Biochemist: The target is a HAD family hydrolase from Streptomycetaceae.

Its sequence is: MNRHPEPLLLIDLDHTLVERDGGADAWTPAFCTTHGLPADAAPTVFTLFRADPSPTGFTRIAAHYGLTHTGRALWDAHVAHEAARTHLLPGVPDALATLREAGWTIAVVTNGHTDIQRAKLARTGLLPAVDAVCVSEEAGARKPAPEIFHLAAARLGRTLTPADWMVGNNPATDICGAHATGLRSIWITPAPPPPLPPSHPAPTHTAPDTPAAAALLLATP

The starting minibinder is: SALDDYKDFVRKIAKDVLADQDYDAENFRDREGIFFKALKNMAKVMGVPESLVASVIEEVLDELLN

Co-folded model of the target and the binder:
């Protein structure tokens, strides 16, 4: 058991372990109601947020609409709201537990803002279910760049090998990143998988969800 | 100029949004979509005629997608 490296799984967060209630902009009607803005301000609030998704960006939104809240306070409320509308995908906790019982070490590798991604993990109970978390903002590197995959392994005291895996739903970041890093990969995608461009690296497997991906990993010698 | 400042704003938004797998160029072209509505409102705020919004969007998308 302790004489050779345990199998290592790097796994995406959004659309792989968790899902969001509503679209990316679904928080904006509640924002408008809370702050006494007209409902037709919601597209502008969302677009200004996308220009700078940060406390500083919320300072600009507050100035634009004459709100008295600080950008930090608005940001903290936004982070809490995003976490509150995030839920586990079916079968995820059992799949992760089964992999870990079988000796797998698991790190989440996610592109996003540190505050938001960590709040999602905390709210959904995923923090104790995985061995490490690597968020692109705090890491200073993002998928598909190989650096974030190496950083995730390093947080576990590990060096990546070609026997290690990346699982995720985003072909351009997760699958391309796995290829560029020399990892095996499982693309989370509905069956039948949509076509990829001919030049796109092929995933090792496809699976419709994380429990199915976990079954494939457990069947690997 | 106001138009140049507006184009810079549209470019910033388009770069961020097009990097997101949930969106594509059609999300900007859709006159009922969130981005088009926001860019129309911001044109008004920045002193750019509303009639130019669609053409600025196409200019920026052409620049970014080539």
């Amino acid at each position: 058991m302790n004489r050779h490296p345990e199998p290592l799984l790097l796994i995406d967060l959004d659309h792989t372990l968790v899902e969001r209630d509503g679209g990316a902009d679904a928080w904006t009607p509640a924002f408008c109601t809370t702050h006494g803005l007209p409902a037709d301000a919601a597209p502008t609030v969302f677009t200004l947020f996308r220009a700078d998704p940060s406390p500083t960006g919320f300072t600009r939104i507050a100035a634009h609409y004459g709100l008295t809240h600080t950008g930090r306070a608005l940001w903290d409320a936004h982070v809490a709201h995003e976490a509150a509308r995030t839920h586990l995908l079916p079968g995820v906790p059992d799949a992760l537990a089964t992999l870990r019982e079988a000796g797998w070490t698991i790190a989440v590798v996610t592109n996003g803002h540190t505050d938001i991604q960590r709040a999602k993990l905390a709210r959904t109970g995923l923090l104790p279910a995985v061995d490490a978390v690597c968020v692109s903002e705090e890491a200073g590197a993002r998928k598909p760049a190989p650096e974030i995959f190496h950083l995730a392994a390093a947080r576990l005291g590990r060096t990546l090998t070609p026997a290690d895996w990346m699982v995720g739903n985003n072909p351009a970041t997760d699958i391309c990143g796995a290829h560029a890093t020399g990892l095996r990969s499982i693309w989370i995608t509905p069956a039948p998988p949509p076509p990829l461009p001919p030049s796109h690296p092929a995933p090792t497997h496809t699976a419709p969800d994380t429990p199915a991906a976990a079954a494939l990993l457990l069947a690997t010698p | 100029s106001a138009l140049d400042d507006y184009k810079d704003f549209v470019r910033k938004i388009a770069k961020d949004v097009l990097a997101d797998q949930d969106y594509d160029a059609e999300n900007f072209r859709d006159r009922e979509g969130i981005f088009f509505k926001a860019l129309k409102n911001m044109a008004k705020v920045m002193g750019v005629p509303e009639s130019l919004v669609a053409s600025v969007i196409e200019e920026v998308l052409d620049e970014l997608l080539n």

All structures and binding outcomes discussed here are computed predictions, and none comes from an experiment.

What does the replacement V45N do to the binder?

Structural biologist: It is predicted to impair binding. Val45, in the binder's third helix, rests against the target's His64. The mutant has no reliable modelled pose, but polar asparagine probably suits that contact less well than valine. The starting sequence remains the working design.

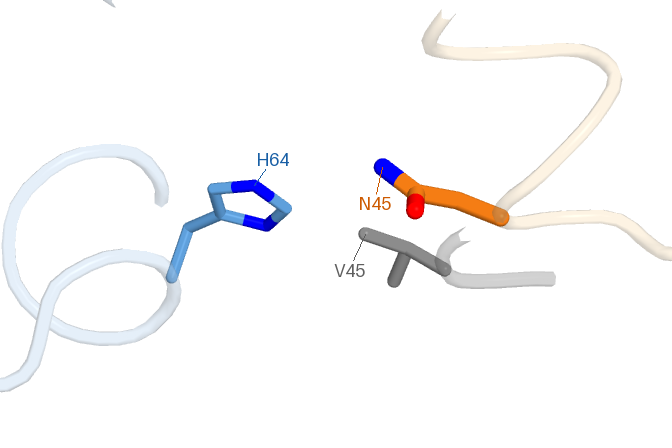
V45N beside target His64, with the old side chain gray, the new one orange and target residues blue. In every panel, a dashed line is a polar contact in that particular model; the text follows the consensus of the predictions, so the two can differ.

Biochemist: What about I13T together with D22L?

Structural biologist: That pair is predicted to impair binding severely. Binder Ile13, in the first helix, lies against target Thr47 and Ala51, while Asp22, in a binder loop, forms a salt bridge with target Arg20. Threonine offers less nonpolar surface and leucine has no charge, so either replacement could be responsible.

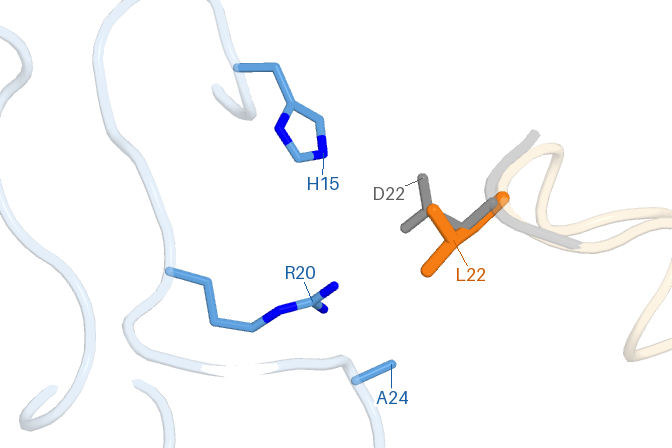
D22L near target His15, Arg20 and Ala24, with the mutant overlaid on the earlier pose.

Biochemist: How does F35D fare?

Structural biologist: It is predicted to impair binding greatly. Phe35, in the binder's third helix, meets the target's Phe46. Aspartate removes the aromatic ring and would put a charge beside a nonpolar surface, a likely penalty because charged groups are costly to take out of water.

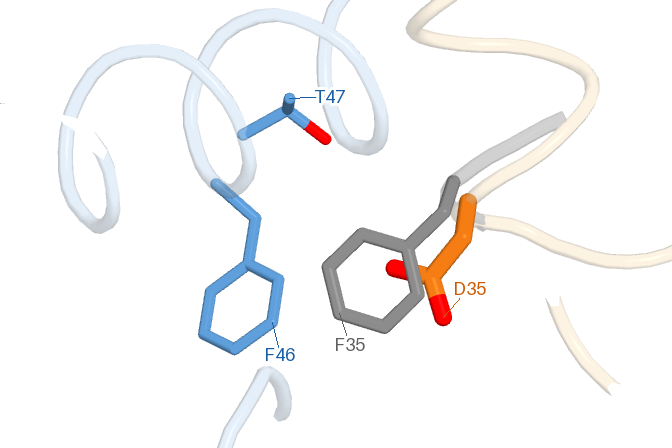
F35D superimposed on the earlier pose, with target Phe46 and Thr47.

Biochemist: And the mutant with Y23W and M42H?

Structural biologist: Together they are predicted to impair binding. The binder's loop residue Tyr23 sits against target Ala24 and Phe46, whereas its Met42, in the third helix, only grazes target Thr44 and His64. Tryptophan may be too bulky, or histidine too polar, but their effects cannot be separated.

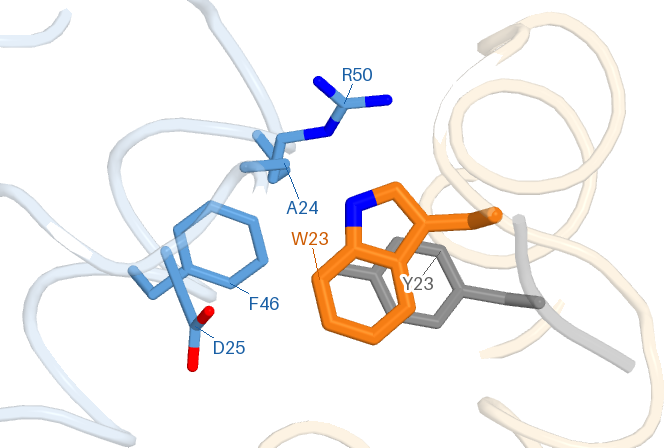
Y23W among target Ala24, Asp25, Phe46 and Arg50.

Biochemist: What happens with I34V?

Structural biologist: This replacement is predicted to impair binding. From the third helix, binder Ile34 reaches target Asp25, Pro43 and Phe46. Valine keeps the branched, nonpolar character but is one carbon smaller, which suggests that the full reach of isoleucine matters here.

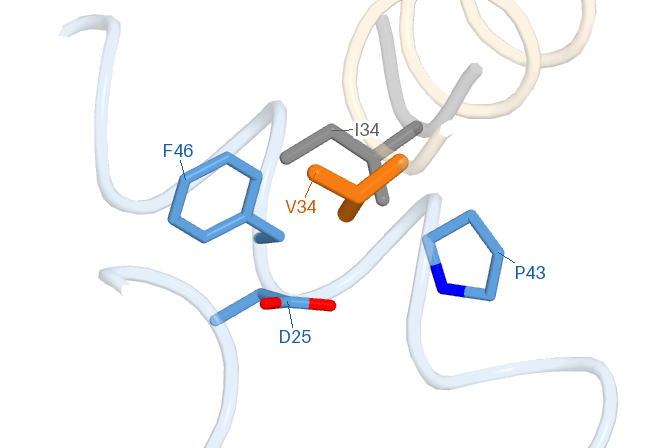
I34V with target Asp25, Pro43 and Phe46.

Biochemist: Suppose D20T, D22E and A38M come together.

Structural biologist: The combination is predicted to impair binding sharply. The binder's loop aspartates, Asp20 and Asp22, pair with target Arg50 and Arg20 respectively. Threonine removes one charge, and glutamate holds the other farther out. Binder Ala38, in the third helix, nestles against target Pro43, Thr44 and Thr47, where methionine may not fit. Any of these could contribute.

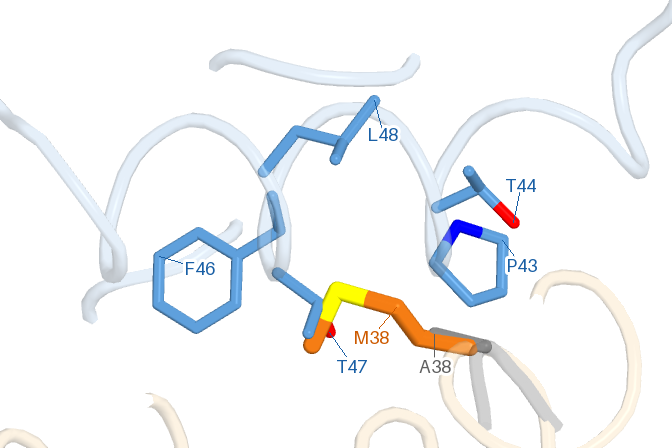
A38M placed on the earlier pose, near target Pro43, Thr44 and Thr47.

Biochemist: What is the outcome for F9Y?

Structural biologist: Tyrosine there is predicted to impair binding. Phe9, in the binder's first helix, leans on target Thr47 and Leu48. The only addition is a hydroxyl group, which may lack room or a hydrogen-bond partner, though there is no dependable pose to show this.

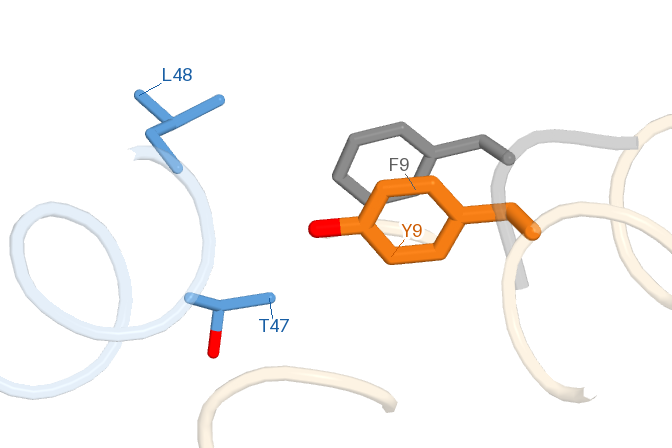
F9Y next to target Thr47 and Leu48.

Biochemist: How about D16I with A38N?

Structural biologist: These are predicted to impair binding strongly. Binder Asp16, in the first helix, lies along target Arg50 and forms a salt bridge that isoleucine cannot make. Asparagine brings a larger, polar group to where binder Ala38 meets the target helix. Lost charge pairing and crowding are both plausible causes.

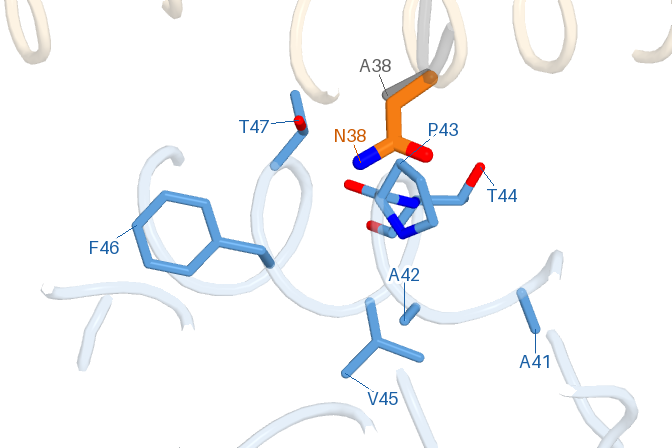
A38N overlaid on the earlier pose, alongside the target stretch from Ala41 to Thr47.

Biochemist: And Q21H with A38Y?

Structural biologist: This mutant is predicted to impair binding. Gln21, in the binder's loop, touches target Asn170 and hydrogen-bonds to it, a geometry histidine may not reproduce. Tyrosine is also far larger than alanine. Three mutants enlarging binder position 38 have now lost ground, hinting at limited space, although each carries other replacements.

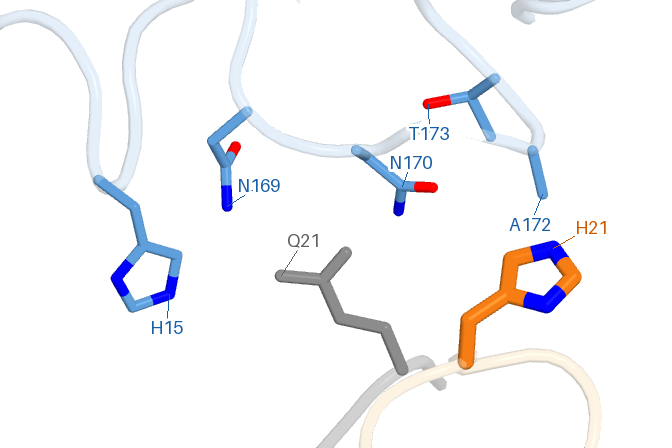
Q21H set onto the earlier pose, near target His15, Asn169 and Asn170.

Biochemist: What do V17D and V45N do as a pair?

Structural biologist: They are predicted to impair binding. Binder Val17, in the first helix, just brushes target Arg50. An aspartate might pair with that arginine, but it does not rescue V45N, which alters the contact with target His64 and is unfavorable alone. The working design is still the starting sequence.

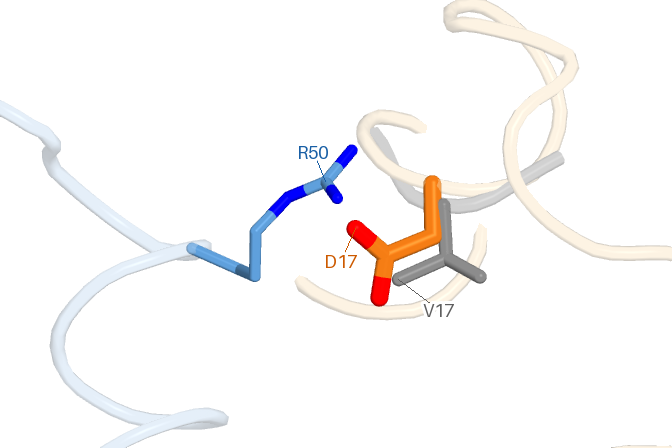
V17D beside target Arg50, with the mutant superimposed on the earlier pose.

Biochemist: What does D16R do?

Structural biologist: It is predicted to improve binding greatly. Binder residue 16 gives up its salt bridge with target Arg50. As arginine, it rests on target Ala51, hydrogen-bonds to that residue's backbone and pairs with target Asp52, despite the like charge of target Arg60 nearby.

The binder shifts, and its Phe35 gains contact with target Thr47 and Arg50. Binder Lys12 loses its hydrogen bond to the target's Ala51 backbone, and binder Asp22 its bridge to target Arg20. The gains apparently outweigh these losses, and D16R enters the working design.

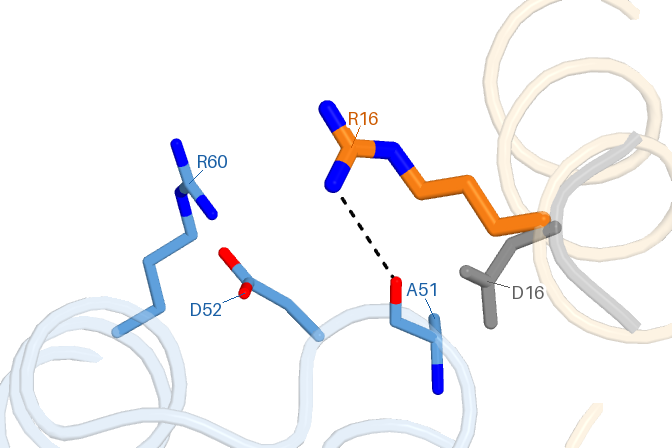
D16R with target Ala51, Asp52 and Arg60, the old binder overlaid on the new pose.

Biochemist: From there, what about D20E and M42L?

Structural biologist: The two are predicted to impair binding severely, so neither is kept. Binder Asp20 pairs with target Arg50, and binder Met42 now sits against target Thr44 and His64. Glutamate preserves charge and leucine preserves nonpolar character, so length or shape probably matters at one or both sites.

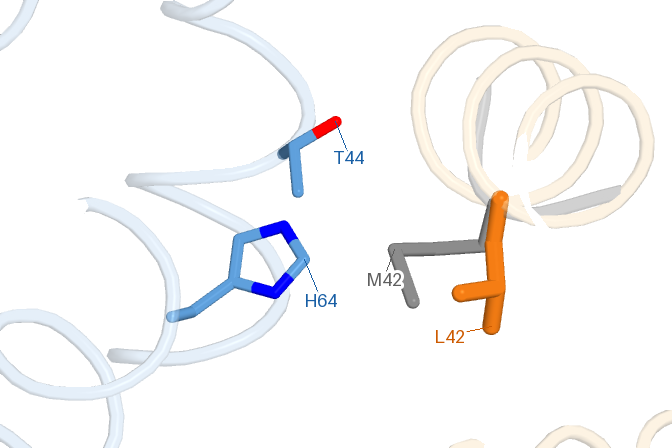
M42L placed on the earlier pose, with target Thr44 and His64.

Biochemist: How does I13V fare alone?

Structural biologist: It is predicted to impair binding greatly and is set aside. Binder Ile13 now makes only glancing contact with target Thr47, Leu48 and Ala51, while valine settles against Thr47. These contacts do not explain so large an effect.

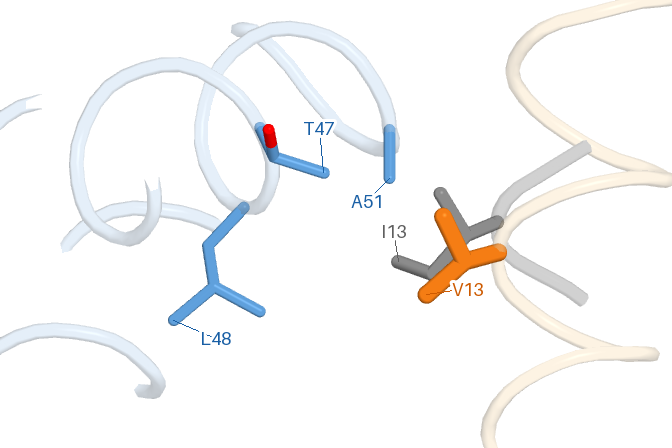
I13V near target Thr47, Leu48 and Ala51.

Biochemist: And A2N combined with N41D?

Structural biologist: That combination is predicted to improve binding, and both replacements join the working design. Binder residue 2 has no persistent target contact before or after. In the third helix, binder Asn41 hydrogen-bonds to target Thr44 and the backbone of target Asp40, while aspartate keeps only the Thr44 bond. A charged acceptor might strengthen that bond, but neither replacement can be credited separately.

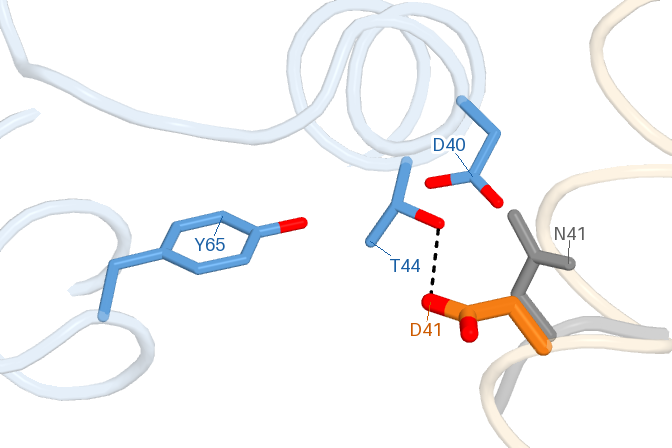
N41D with target Asp40, Thr44 and Tyr65.

Biochemist: What comes of I34M with F35E?

Structural biologist: This mutant is predicted to impair binding heavily and is dropped. Binder Ile34 fits against target Asp25, Pro43 and Phe46, and binder Phe35 against target Phe46 and Thr47. Methionine changes the shape, and glutamate puts a charge where a ring was. As with F35D, the likely lesson is that this patch prefers nonpolar cover.

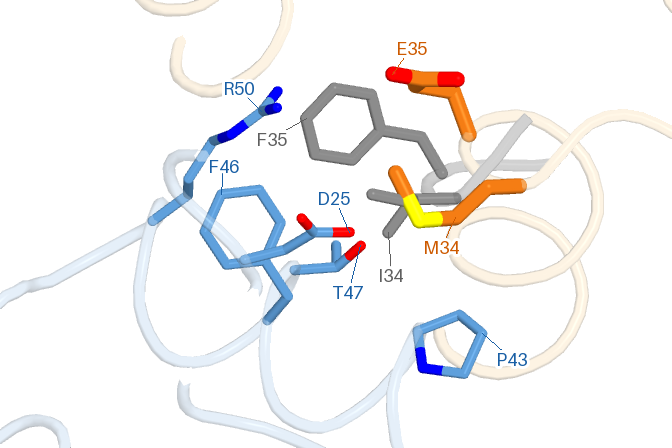
I34M and F35E among target Asp25, Pro43, Phe46, Thr47 and Arg50.

Biochemist: What does I13V do now that the binder has Asn2 and Asp41?

Structural biologist: Again it is predicted to impair binding greatly, leaving the working design unchanged. Light contacts with target Thr47, Leu48 and Ala51 give way to a firmer one with Thr47. Binder Val45 gains contact with target His64, while binder Tyr23 loses touch with target Arg50. That exchange offers no clear explanation.

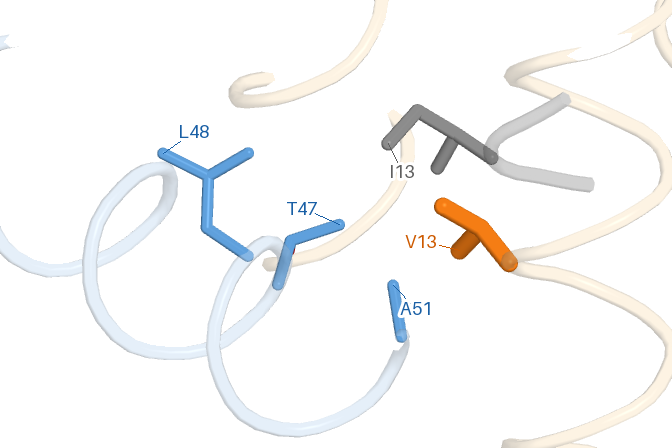
I13V alongside target Thr47, Leu48 and Ala51.

Biochemist: And I13V, R16D and A38G together?

Structural biologist: As a set, they are predicted to improve binding, and all three are kept. The pose shifts, and binder Val13 lies against target Thr47 and Ala51, which isoleucine only skimmed. Binder residue 16 leaves target Ala51 and the like charge of Arg60. As aspartate, it lies along target Arg50, making a salt bridge and a backbone hydrogen bond. Binder Gly38 only lightly meets target Pro43, Thr44 and Thr47, where alanine sat snugly.

Elsewhere, binder Phe9 gains contact with target Thr47, Ala51 and Arg60, while binder Tyr23, Phe35 and Met42 lose target Arg50, Thr47 and His64 respectively. Perhaps glycine permits a seating that suits valine and aspartate, but no mutant isolates it.

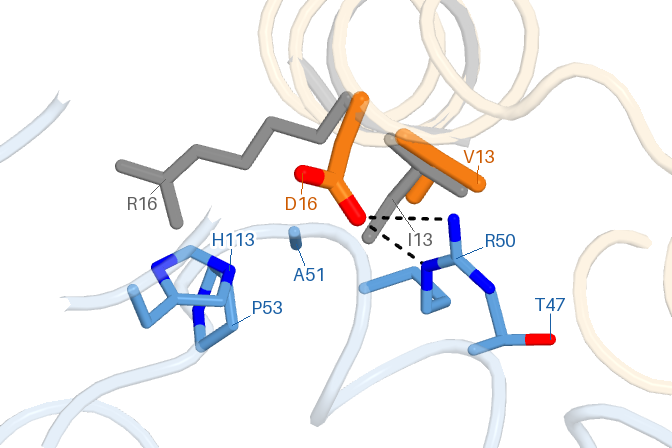
R16D and I13V near target Thr47, Arg50 and Ala51, with the old binder superimposed on the new pose.

Biochemist: Which design is best overall?

Structural biologist: This last one. It differs from the start by A2N, I13V, A38G and N41D, which together are predicted to improve binding greatly, and its interface is modelled with confidence.

Its sequence is: SNLDDYKDFVRKVAKDVLADQDYDAENFRDREGIFFKGLKDMAKVMGVPESLVASVIEEVLDELLN

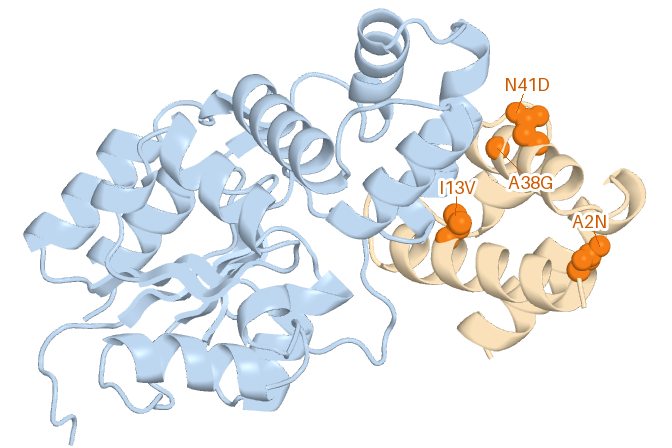
The whole final complex, with the target pale blue, the binder pale orange and side chains that differ from the start as orange spheres.

Biochemist: So what does this target want from a binder?

Structural biologist: The predictions favor close, largely nonpolar cover of the target helix from Pro43 to Ala51. Binder Tyr23, Ile34 and Phe35 gather around target Phe46, while binder Phe9 and a branched nonpolar residue at 13 cover target Thr47 and Ala51. Binder Met42 and Val45 extend that surface to target Leu48 and His64.

Around it, the best model has matched polar partners: binder Asp16 and Asp20 for target Arg50, binder Asp22 for target Arg20, binder Gln21 for target Asn170, and binder Asp41 for target Thr44.

Binder positions 13, 16 and 38 are best judged together. With Ala38, the predictions prefer Arg16, and alongside it Ile13, yet Val13, Asp16 and Gly38 do better as a set. They disfavor an acidic residue at 35, valine at 34, tyrosine at 9 and asparagine at 45. Less certainly, since the evidence comes from combined replacements, they also argue against replacing the binder's loop aspartates or putting anything larger than alanine at 38.